# Recognizing a charged, grooved helical surface: a nanobody against an HTH araC/xylS-type domain

The target is an HTH araC/xylS-type domain-containing protein from Acidobacteriota, shown here as a sequence that may be only one domain of it. Domains of this family typically bind DNA. The site addressed here poses a mixed chemical problem: basic side chains lie among a few acidic ones, with small greasy patches and glycines between them. A binder must bury hydrophobic surface there without stranding charge.

The binder is a nanobody, numbered sequentially along the chain shown. Structures and outcomes alike are computed: which way each change moved binding is a prediction that no measurement has confirmed.

Target sequence: MDPRVELVINYIRKNYNRKLTLAEMAETANLSRFRFSHLFKVHTGTSPERFLTGVRLEKAKHLLETEFLTVKEVMTRVGISDASYFSRRFKEANGVTPGKCRRVSQKQ

Starting nanobody: EVQLVESGGGLVQPGGSLRLSCAASGGTSGSNAMGWFRQAPGKEREFVAAINWRSGSTAYADSVKGRFTISADNSKNTAYLQMNSLKPEDTAVYYCAKERFFYFNDWGQGTLVTVSS

Co-folded model of the target and the binder:
């Protein structure tokens, strides 16, 4: 893994819960936005924005499975403000809606 | 837990072809894609190709586009990488990877491909 890509991955994992722009990520790597996006995709197979969304959704699933939180509270914890966006992306990644994921996990 | 097992590596002459297979078992729910990465001696691991099982969408590194084809058989939880027109530069350990949450989280042990005359 290119050290600059690894640095940004670590940065995303520490800062996913707040607004985190492509510009900020590129700046962390000391690269332009264009060069950073290209380098990131070469090494990871995905865009920086898509990677960030993935980290947020992974944490969201974990929270829904382990905490007594509403879907809205989980969204806030992972830095996603748009409920429709969250529901759609979560279902895309997990095959079920956040609400269904919460209900199944809390029956146990 | 996900287990990924690569096969099909070997020695092949330049211009030749190989087909790699990656069989996935365990914890496969929620996954949308499988991919291949490679690591040449002394180099960083790099992306090669990916396929999304739901959409059938594919992506390729520029260095392999037109020569490599990724496909999947969902009934067997298996992804394939057909490698044609092989070059010495393609010599590497090829790793299968499984995508969760829009990035690759799970990795196989790798299969060696050597392209040499």
């Amino acid at each position: 893994m290119d050290p600059r890509v690894e640095l940004v991955i670590n940065y995303i994992r520490k800062n996913y819960n707040r607004k985190l722009t492509l510009a900020e990520m590129a700046e962390t790597a000391n690269l332009s936005r264009f060069r950073f996006s290209h380098l990131f995709k070469v090494h990871t197979g995905t865009s920086p924005e898509r990677f960030l969304t993935g980290v947020r959704l992974e944490k969201a699933k974990h929270l829904l499975e382990t905490e007594f939180l509403t879907v809205k509270e989980v969204m806030t914890r992972v830095g996603i403000s748009d409920a429709s966006y969250f529901s759609r992306r979560f279902k895309e990644a997990n095959g079920v809606t956040p609400g269904k994921c919460r209900r199944v996990s809390q029956k146990q | 837990e996900v287990q990924l097992v690569e096969s099909g590596g070997g020695l092949v002459q330049p211009g030749g072809s190989l087909r790699l297979s990656c069989a996935a078992s365990g914890g496969t729910s929620g996954s949308n894609a499988m991919g291949w990465f490679r690591q040449a001696p002394g180099k960083e691991r790099e992306f090669v190709a990916a396929i999304n099982w739901r959409s059938g969408s594919t992506a390729y590194a520029d260095s392999v586009k037109g020569r490599f084809t990724i496909s999947a058989d969902n009934s067997k939880n298996t992804a394939y990488l057909q490698m044609n027109s092989l070059k010495p530069e393609d010599t590497a350990v090829y790793y299968c990877a499984k995508e969760r949450f829009f990035y690759f989280n799970d990795w196989g042990q790798g299969t060696l491909v050597t392209v040499s005359s």

In the starting model, CDR3 did most of the work. Binder F101 lay against target G54, L57, E58, K61 and A93, while binder F102 reached R50, T53, G54, L57, R89, E92 and A93. Binder Y103 touched F51, G54 and V55 and hydrogen-bonded to E58. In CDR1, the N32 side chain bonded to the backbone of E92. Framework residues F37, E44 and F47 held the edge of the site, around T44, M1, H43, V42 and G45.

Each design below was built on the best one so far, called the incumbent.

## F102→L, F104→M and N105→D

This design made three changes in CDR3: F102→L, F104→M and N105→D. It came out far behind the starting nanobody in the prediction. F102 had been the broadest contact in the loop, F104 had only grazed target T44, and N105 had no lasting partner. The model could not place the new design reliably, so its contacts cannot be read. Replacing a broad aromatic ring with a smaller leucine may have contributed, but the three changes were not separated. The starting nanobody remained the incumbent.

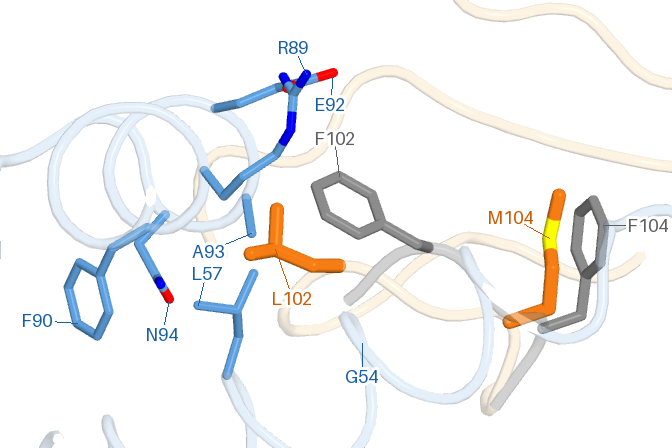
Close-up of F102→L and F104→M near target L57, R89, E92 and A93, with old side chains gray, new ones orange and target residues blue; the variant is laid onto the earlier design's pose. These views use one predicted model apiece and draw its polar contacts as dashes; the text follows the consensus of the predictions, so the two can differ.

## S31→D, S57→R and Y103→I

Here the changes spanned all three CDRs: S31→D in CDR1, S57→R in CDR2 and Y103→I in CDR3. The design came out far ahead in the prediction and became the incumbent. Its contacts do not explain why. D31 came only marginally near target A93, and position 57 had no lasting contact before or after. I103 kept target F51 but gave up G54, V55 and the hydrogen bond to E58. The gain belongs to the trio, and no member can claim it.

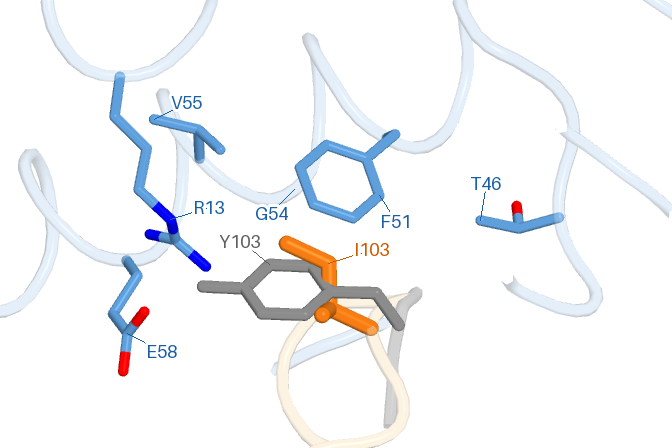
Close-up of Y103→I, with target F51, G54, V55 and E58 among the residues drawn.

## R54→F, F102→S and F104→L

The next design combined R54→F in CDR2 with F102→S and F104→L in CDR3. In the prediction it fell far behind the incumbent, which stayed in place. Before the changes, the R54 side chain hydrogen-bonded to the backbone of target E92, F102 spanned its wide patch from R50 to A93, and F104 rested on G45. Afterwards the binder had no dependable placement. Small, polar serine cannot replace the greasy surface of phenylalanine, a likely part of the loss, though the other changes may share it.

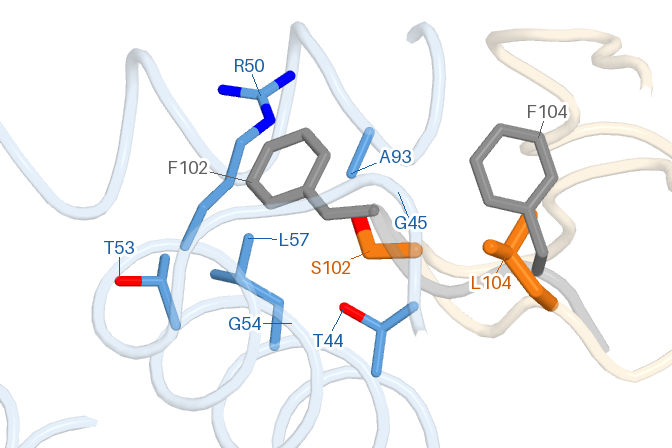
Close-up of F102→S and F104→L near target G45, R50, T53 and L57, with the variant laid onto the earlier design's pose.

## S29→D, G30→F and R100→Y

Two CDR1 changes, S29→D and G30→F, were joined by R100→Y at the start of CDR3. This design came out behind in the prediction, by a plain rather than a large margin, and was not carried forward. All three positions had been peripheral: S29 brushed target K61 and N94, G30 brushed A93 and N94, and R100 sat near E58. None kept a lasting contact after the change. Losing the positive charge of R100 near acidic E58 may have hurt, but the trio does not isolate it.

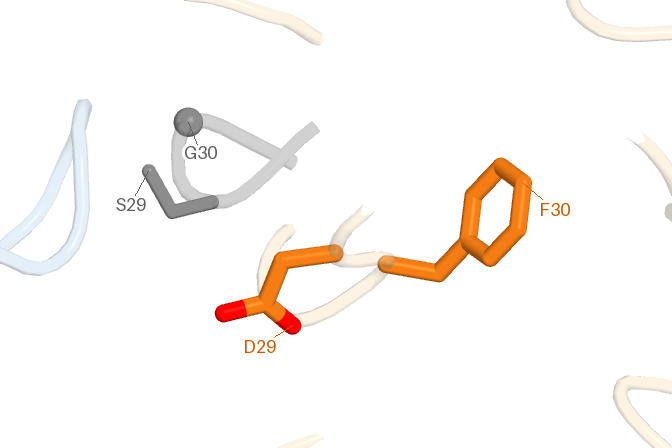
Close-up of S29→D and G30→F, with the old binder laid onto the new pose; no target residue is close enough to be drawn.

## I103→L

A single change, I103→L, tested the CDR3 position that had recently become isoleucine. The design came out far behind in the prediction, and the incumbent kept I103. That isoleucine had rested against target F51; with leucine, the model lost confidence in where the binder sat. The two side chains are equally greasy and equal in size, differing only in where they branch. Side-chain shape is therefore a reasonable suspect, although the contacts do not show how it would matter.

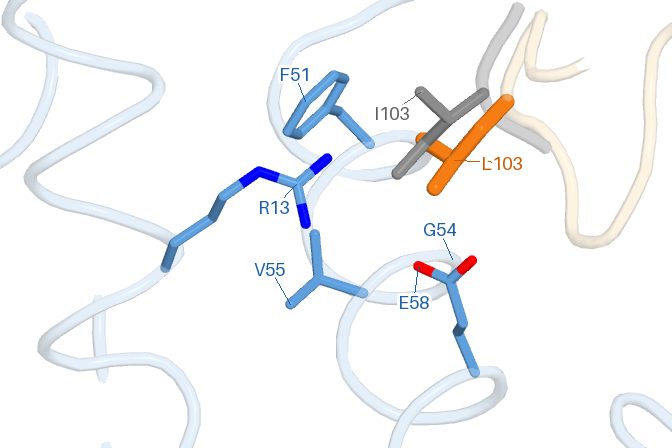
Close-up of I103→L, with target R13, F51, G54, V55 and E58 drawn.

## A33→Y

In CDR1, A33→Y replaced a tiny side chain with a large aromatic one. The design came out ahead in the prediction and became the new incumbent. A33 had touched nothing lasting on the target, whereas Y33 lay against R50. Nearby, binder D31 now formed a backbone-to-backbone hydrogen bond with target E92 and rested against it, despite the like charges of the two side chains. The added aromatic surface beside R50 probably helped, perhaps along with the closer fit of CDR1.

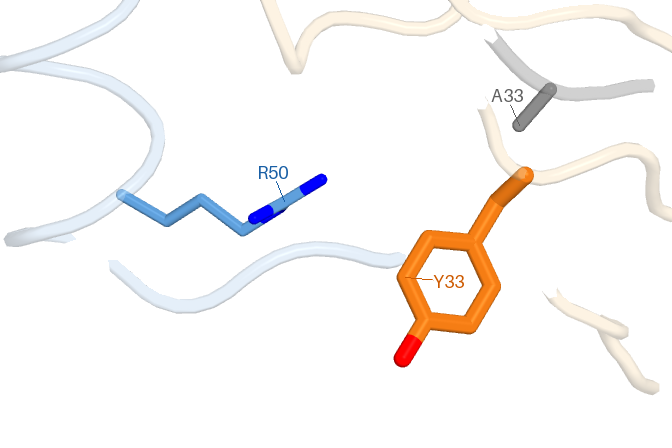
Close-up of A33→Y beside target R50.

## Y33→F, F101→S and I103→L

This design changed Y33→F in CDR1 together with F101→S and I103→L in CDR3. It trailed the incumbent by a wide margin in the prediction and was set aside. In the incumbent, Y33 touched target R50, F101 covered G54, L57, E58, K61, A93 and N94, and I103 met F51 and G54. No reliable placement remained to show what replaced them. I103→L had already fallen far behind on its own, so it may account for much of this result; the effects of Y33→F and F101→S remain unresolved.

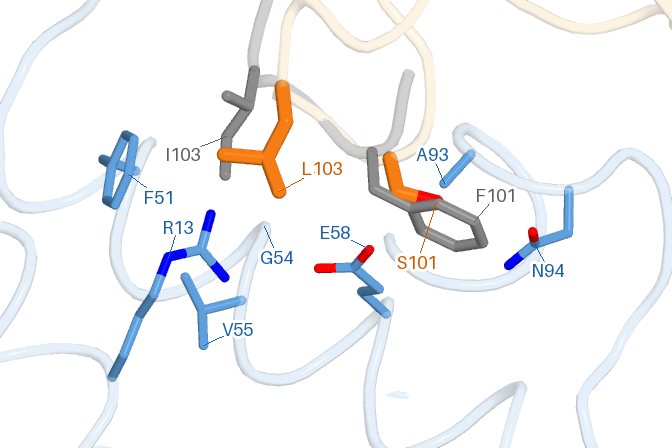
Close-up of F101→S and I103→L, with target F51, G54, E58, A93 and N94 among the residues drawn.

## D31→P, F101→W and F102→Q

Next came D31→P in CDR1 with F101→W and F102→Q in CDR3. The prediction put this design far behind, leaving the incumbent unchanged. D31 had contributed its backbone hydrogen bond to target E92, while F101 and F102 together covered the surface from R50 through L57 and K61 to A93 and N94. The new binder could not be positioned with confidence. Polar glutamine is a poor stand-in for a buried aromatic ring, which may be one cause among three candidates.

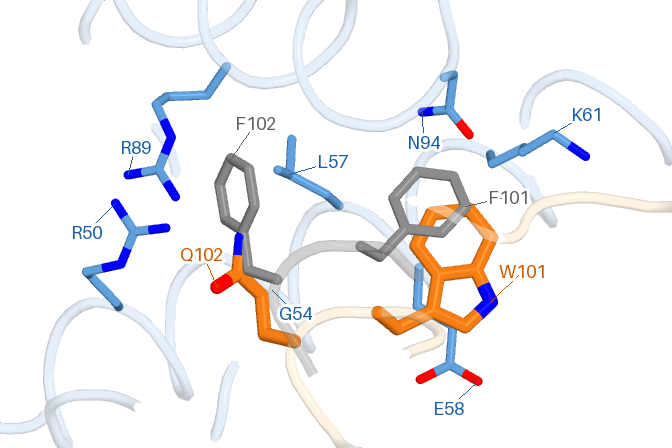
Close-up of F101→W and F102→Q, with target R50, L57, K61, R89 and N94 among the residues drawn.

## F102→L, I103→L and F104→S

Three neighbors in CDR3 changed at once: F102→L, I103→L and F104→S. In the prediction the design came out far behind, and the incumbent held. The residues replaced had formed a continuous greasy stretch, with F102 on its broad patch, I103 against target F51 and G54, and F104 against G45. The model gave no trustworthy arrangement for the replacements. I103→L had been costly alone, and less aromatic surface may have added to the loss, but the shares cannot be divided.

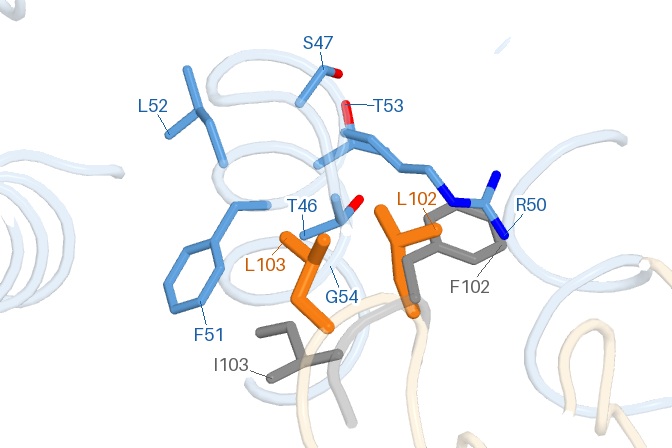
Close-up of F102→L and I103→L near target R50, F51, T53 and G54, with the variant laid onto the earlier design's pose.

## N105→R

N105→R placed a positive charge late in CDR3, where asparagine had made no lasting contact. The design came out ahead in the prediction and became the incumbent. R105 formed a salt bridge with target E58, although it also sat near the like charge of target R13. Binder R100 lost its own salt bridge with E58 in exchange. Attraction between R105 and E58 is a plausible reason for the gain, but since one salt bridge replaced another, the contacts explain it only partly.

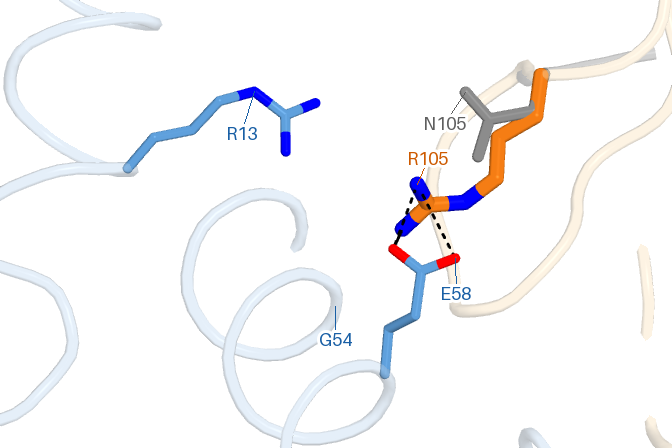
Close-up of N105→R, with target R13, G54 and E58 drawn.

## G30→D, F101→I and R105→Y

This design paired G30→D in CDR1 with F101→I and R105→Y in CDR3. It came out far behind in the prediction, so none of the three was kept. G30 had made only light contact along target K91 to G95. F101 lay against L57, E58, K61, A93 and N94, and R105 held its salt bridge with E58. The new placement was too uncertain to interpret. Tyrosine cannot supply the positive charge that R105 offered E58, which may have mattered, but F101 and G30 changed as well.

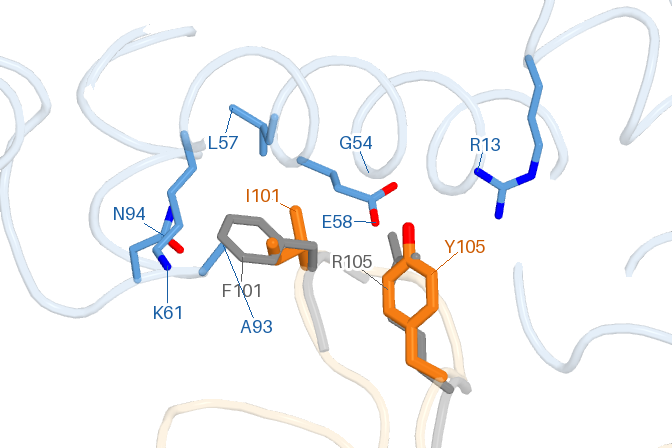
Close-up of F101→I and R105→Y, with target R13, L57, E58, K61 and A93 among the residues drawn.

## D31→E

D31→E lengthened an acidic side chain in CDR1 while keeping its charge. The design came out level with the incumbent in the prediction, and the incumbent was retained. D31 had hydrogen-bonded through its backbone to the backbone of target E92 and rested against that residue. E31 did both as well, with its negative charge now close to that of E92. The preserved contacts fit the even result: the backbone bond does not depend on the side chain's identity.

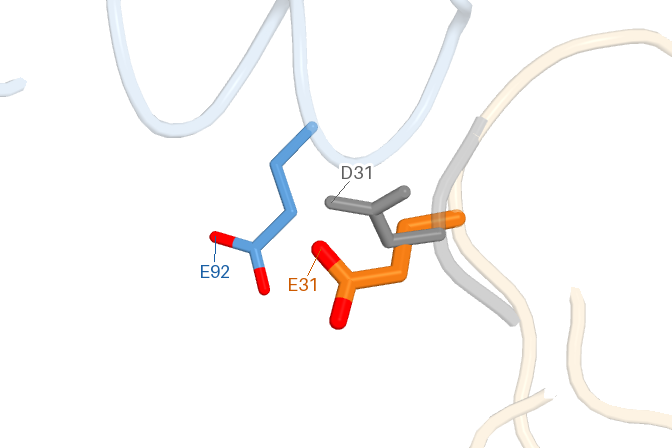
Close-up of D31→E beside target E92.

## R57→S, I103→Y and R105→N

These changes, R57→S in CDR2 with I103→Y and R105→N in CDR3, restored the starting residue at each position. The design came out far behind in the prediction and was not adopted. This time the contacts could be read. Position 57 again touched nothing lasting. Y103 hydrogen-bonded to target R13 and E58 and kept F51, but lost G54. N105 lost the salt bridge to E58. The new hydrogen bonds evidently did not compensate; losing a charge opposite E58 is one likely reason, though not an isolated one.

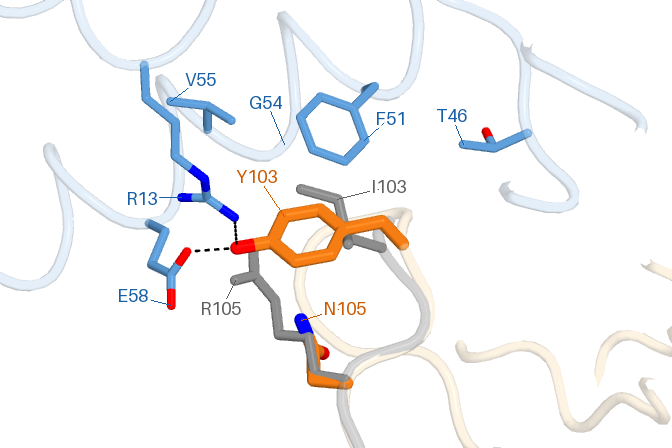
Close-up of I103→Y and R105→N, with target R13, F51, G54 and E58 among the residues drawn.

## S29→T, D31→N and R105→K

Three conservative changes were combined: S29→T and D31→N in CDR1, and R105→K in CDR3. In the prediction the design finished about even with the incumbent, which was kept. T29 lost the side-chain hydrogen bond that S29 had made to the backbone of target N94. N31 still lay against E92 but without the backbone hydrogen bond. K105 kept the salt bridge with E58 and no longer crowded R13. Retaining a positive charge at 105 may have helped offset the losses in CDR1.

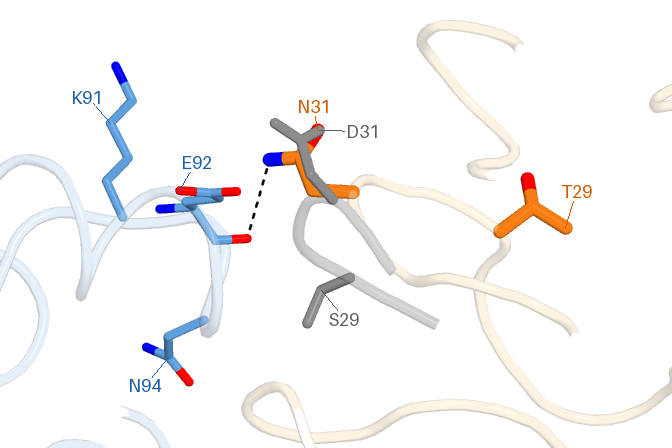
Close-up of S29→T and D31→N, with target K91, E92 and N94 drawn.

## F102→L

F102→L was now made alone. The design came out behind in the prediction, plainly but not drastically, and F102 was kept. Here the binder's placement held, so the contacts can be compared directly. L102 still touched target R50, T53, G54 and L57, but no longer reached R89, E92 or A93. The smaller, non-aromatic side chain probably covers too little of this patch. Earlier designs containing this change fared worse still, but they carried other changes too.

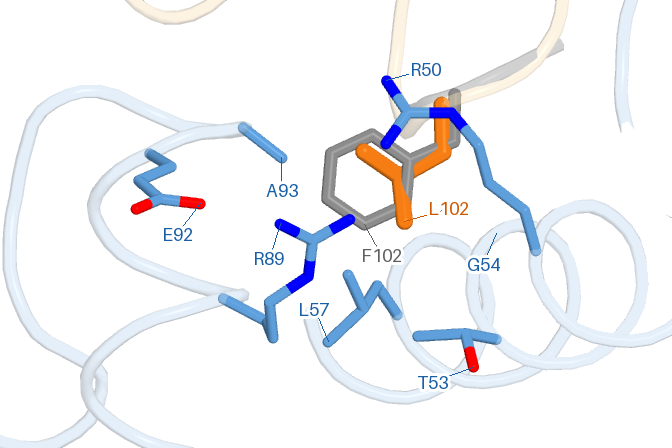
Close-up of F102→L, with target R50, L57, R89, E92 and A93 among the residues drawn.

## F101→N

The neighboring phenylalanine was then changed by itself, F101→N. This design came out far behind in the prediction, and the incumbent stayed. F101 had lain against target L57, E58, K61, A93 and N94, a patch combining greasy surface with the flanks of polar residues. With asparagine there, the binder no longer had a dependable placement. A small polar side chain offers little hydrophobic surface to bury, the likeliest explanation for the loss.

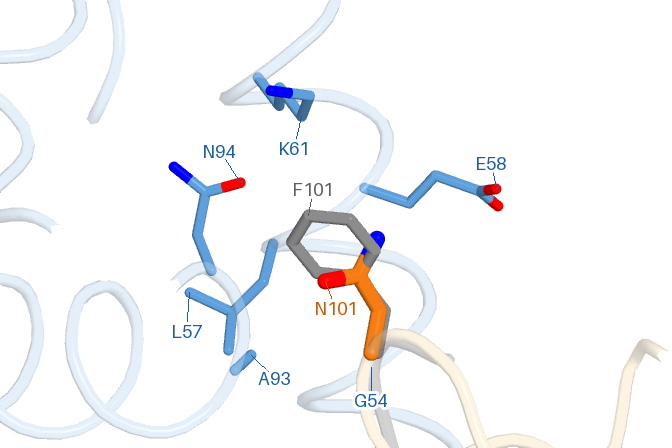
Close-up of F101→N near target L57, E58, K61, A93 and N94, with the variant laid onto the earlier design's pose.

## F101→M, F102→N and I103→W

The center of CDR3 was replaced in one step: F101→M, F102→N and I103→W. The design came out far behind in the prediction and was not carried forward. The original trio had covered target F51 and G54 on one side and reached K61, R89 and N94 on the other. No confident arrangement emerged for the new one. Putting polar asparagine in place of F102 probably removed useful greasy contact, but the separate effects of methionine and tryptophan remain unknown.

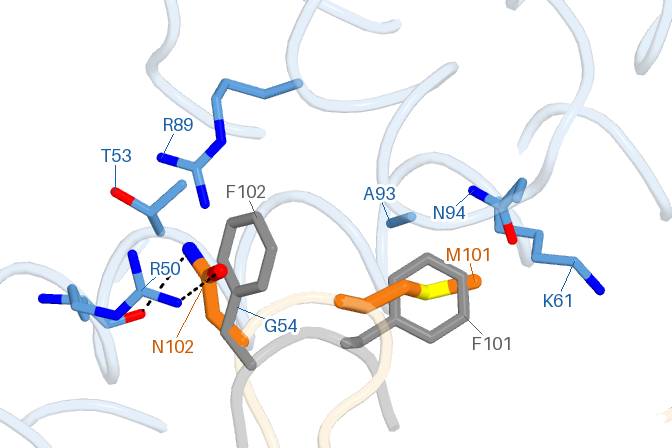
Close-up of F101→M and F102→N, with target R50, T53, K61, R89 and A93 among the residues drawn.

## R54→N, F101→Y and R105→N

This design changed R54→N in CDR2, and F101→Y and R105→N in CDR3. It came out far behind the incumbent in the prediction. Position 54 had no lasting contact either before or after. Y101 still covered target G54, L57, E58, A93 and N94 and gained a hydrogen bond to N94, though it lost K61. N105 gave up the salt bridge with E58. That lost charge pairing is the clearest deficit among the contacts, but it may not account for so large a drop. The incumbent was unchanged.

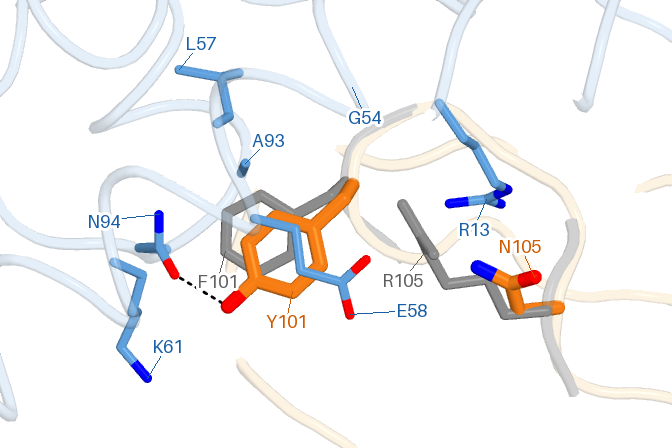
Close-up of F101→Y and R105→N, with target R13, L57, E58, K61 and N94 among the residues drawn.

## E99→Y, F101→V and F104→Y

The changes here were E99→Y, F101→V and F104→Y, all in CDR3. The design came out far behind in the prediction, and the incumbent survived unchanged. E99 had formed a salt bridge with target R50, F101 had covered its patch around L57 and A93, and F104 had rested on G45. The new placement was not reliable enough to compare. Removing the negative charge opposite R50 may have contributed, alongside the loss of aromatic surface at 101.

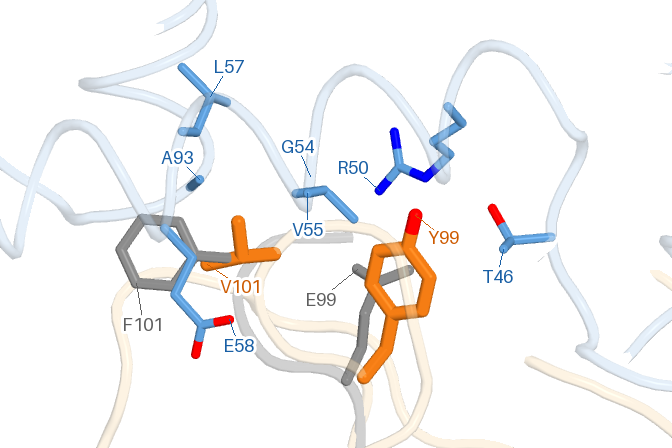
Close-up of E99→Y and F101→V near target R50, L57, E58 and A93, with the variant laid onto the earlier design's pose.

## The best design

The overall best was the incumbent established by N105→R. It carries S31→D, A33→Y, S57→R, Y103→I and N105→R, and came out far ahead of the starting nanobody in the prediction.

Final nanobody: EVQLVESGGGLVQPGGSLRLSCAASGGTSGDNYMGWFRQAPGKEREFVAAINWRSGRTAYADSVKGRFTISADNSKNTAYLQMNSLKPEDTAVYYCAKERFFIFRDWGQGTLVTVSS

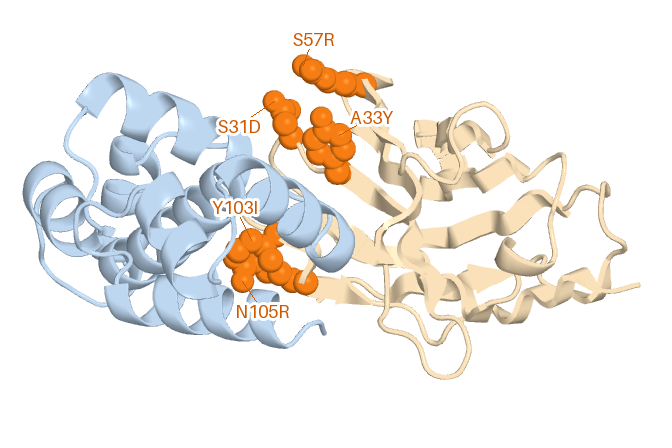
The whole final complex, with the target pale blue, the binder pale orange and the side chains that differ from the start shown as orange spheres.

## What this target wants from a binder

The predictions favor a greasy CDR3 center flanked by well-placed charges. At binder position 101, they favor phenylalanine against target L57, E58, K61, A93 and N94. Asparagine was strongly disfavored there on its own; every other replacement was tried only in combinations that fell far behind. At 102, phenylalanine is favored for its reach from R50 to A93, and leucine alone was plainly worse.

Position 103 favors isoleucine near target F51 and G54. Leucine alone was strongly disfavored, so greasiness by itself is not enough. The evidence against tyrosine and tryptophan is weaker, because each was judged alongside other changes.

At 105, a positive charge facing target E58 is favored. Arginine gained on its own, and lysine appeared in a combination that held level. At 99, a negative charge facing R50 looks sensible, and at 104 phenylalanine against G45 does too, but neither position was tested alone.

In CDR1, tyrosine at 33 is favored beside target R50. Position 31 accepts aspartate or glutamate about equally; asparagine was tolerated in a level combination, while proline appeared only in a failed one. Position 57 made no lasting contact, so the interface gives no reason to prefer arginine there.

The main things to avoid are small or polar replacements for F101 and F102, and the loss of the positive charge at 105. A new hydrogen bond should not be assumed to repay either: designs that gained one while losing that charge still came out far behind in the prediction.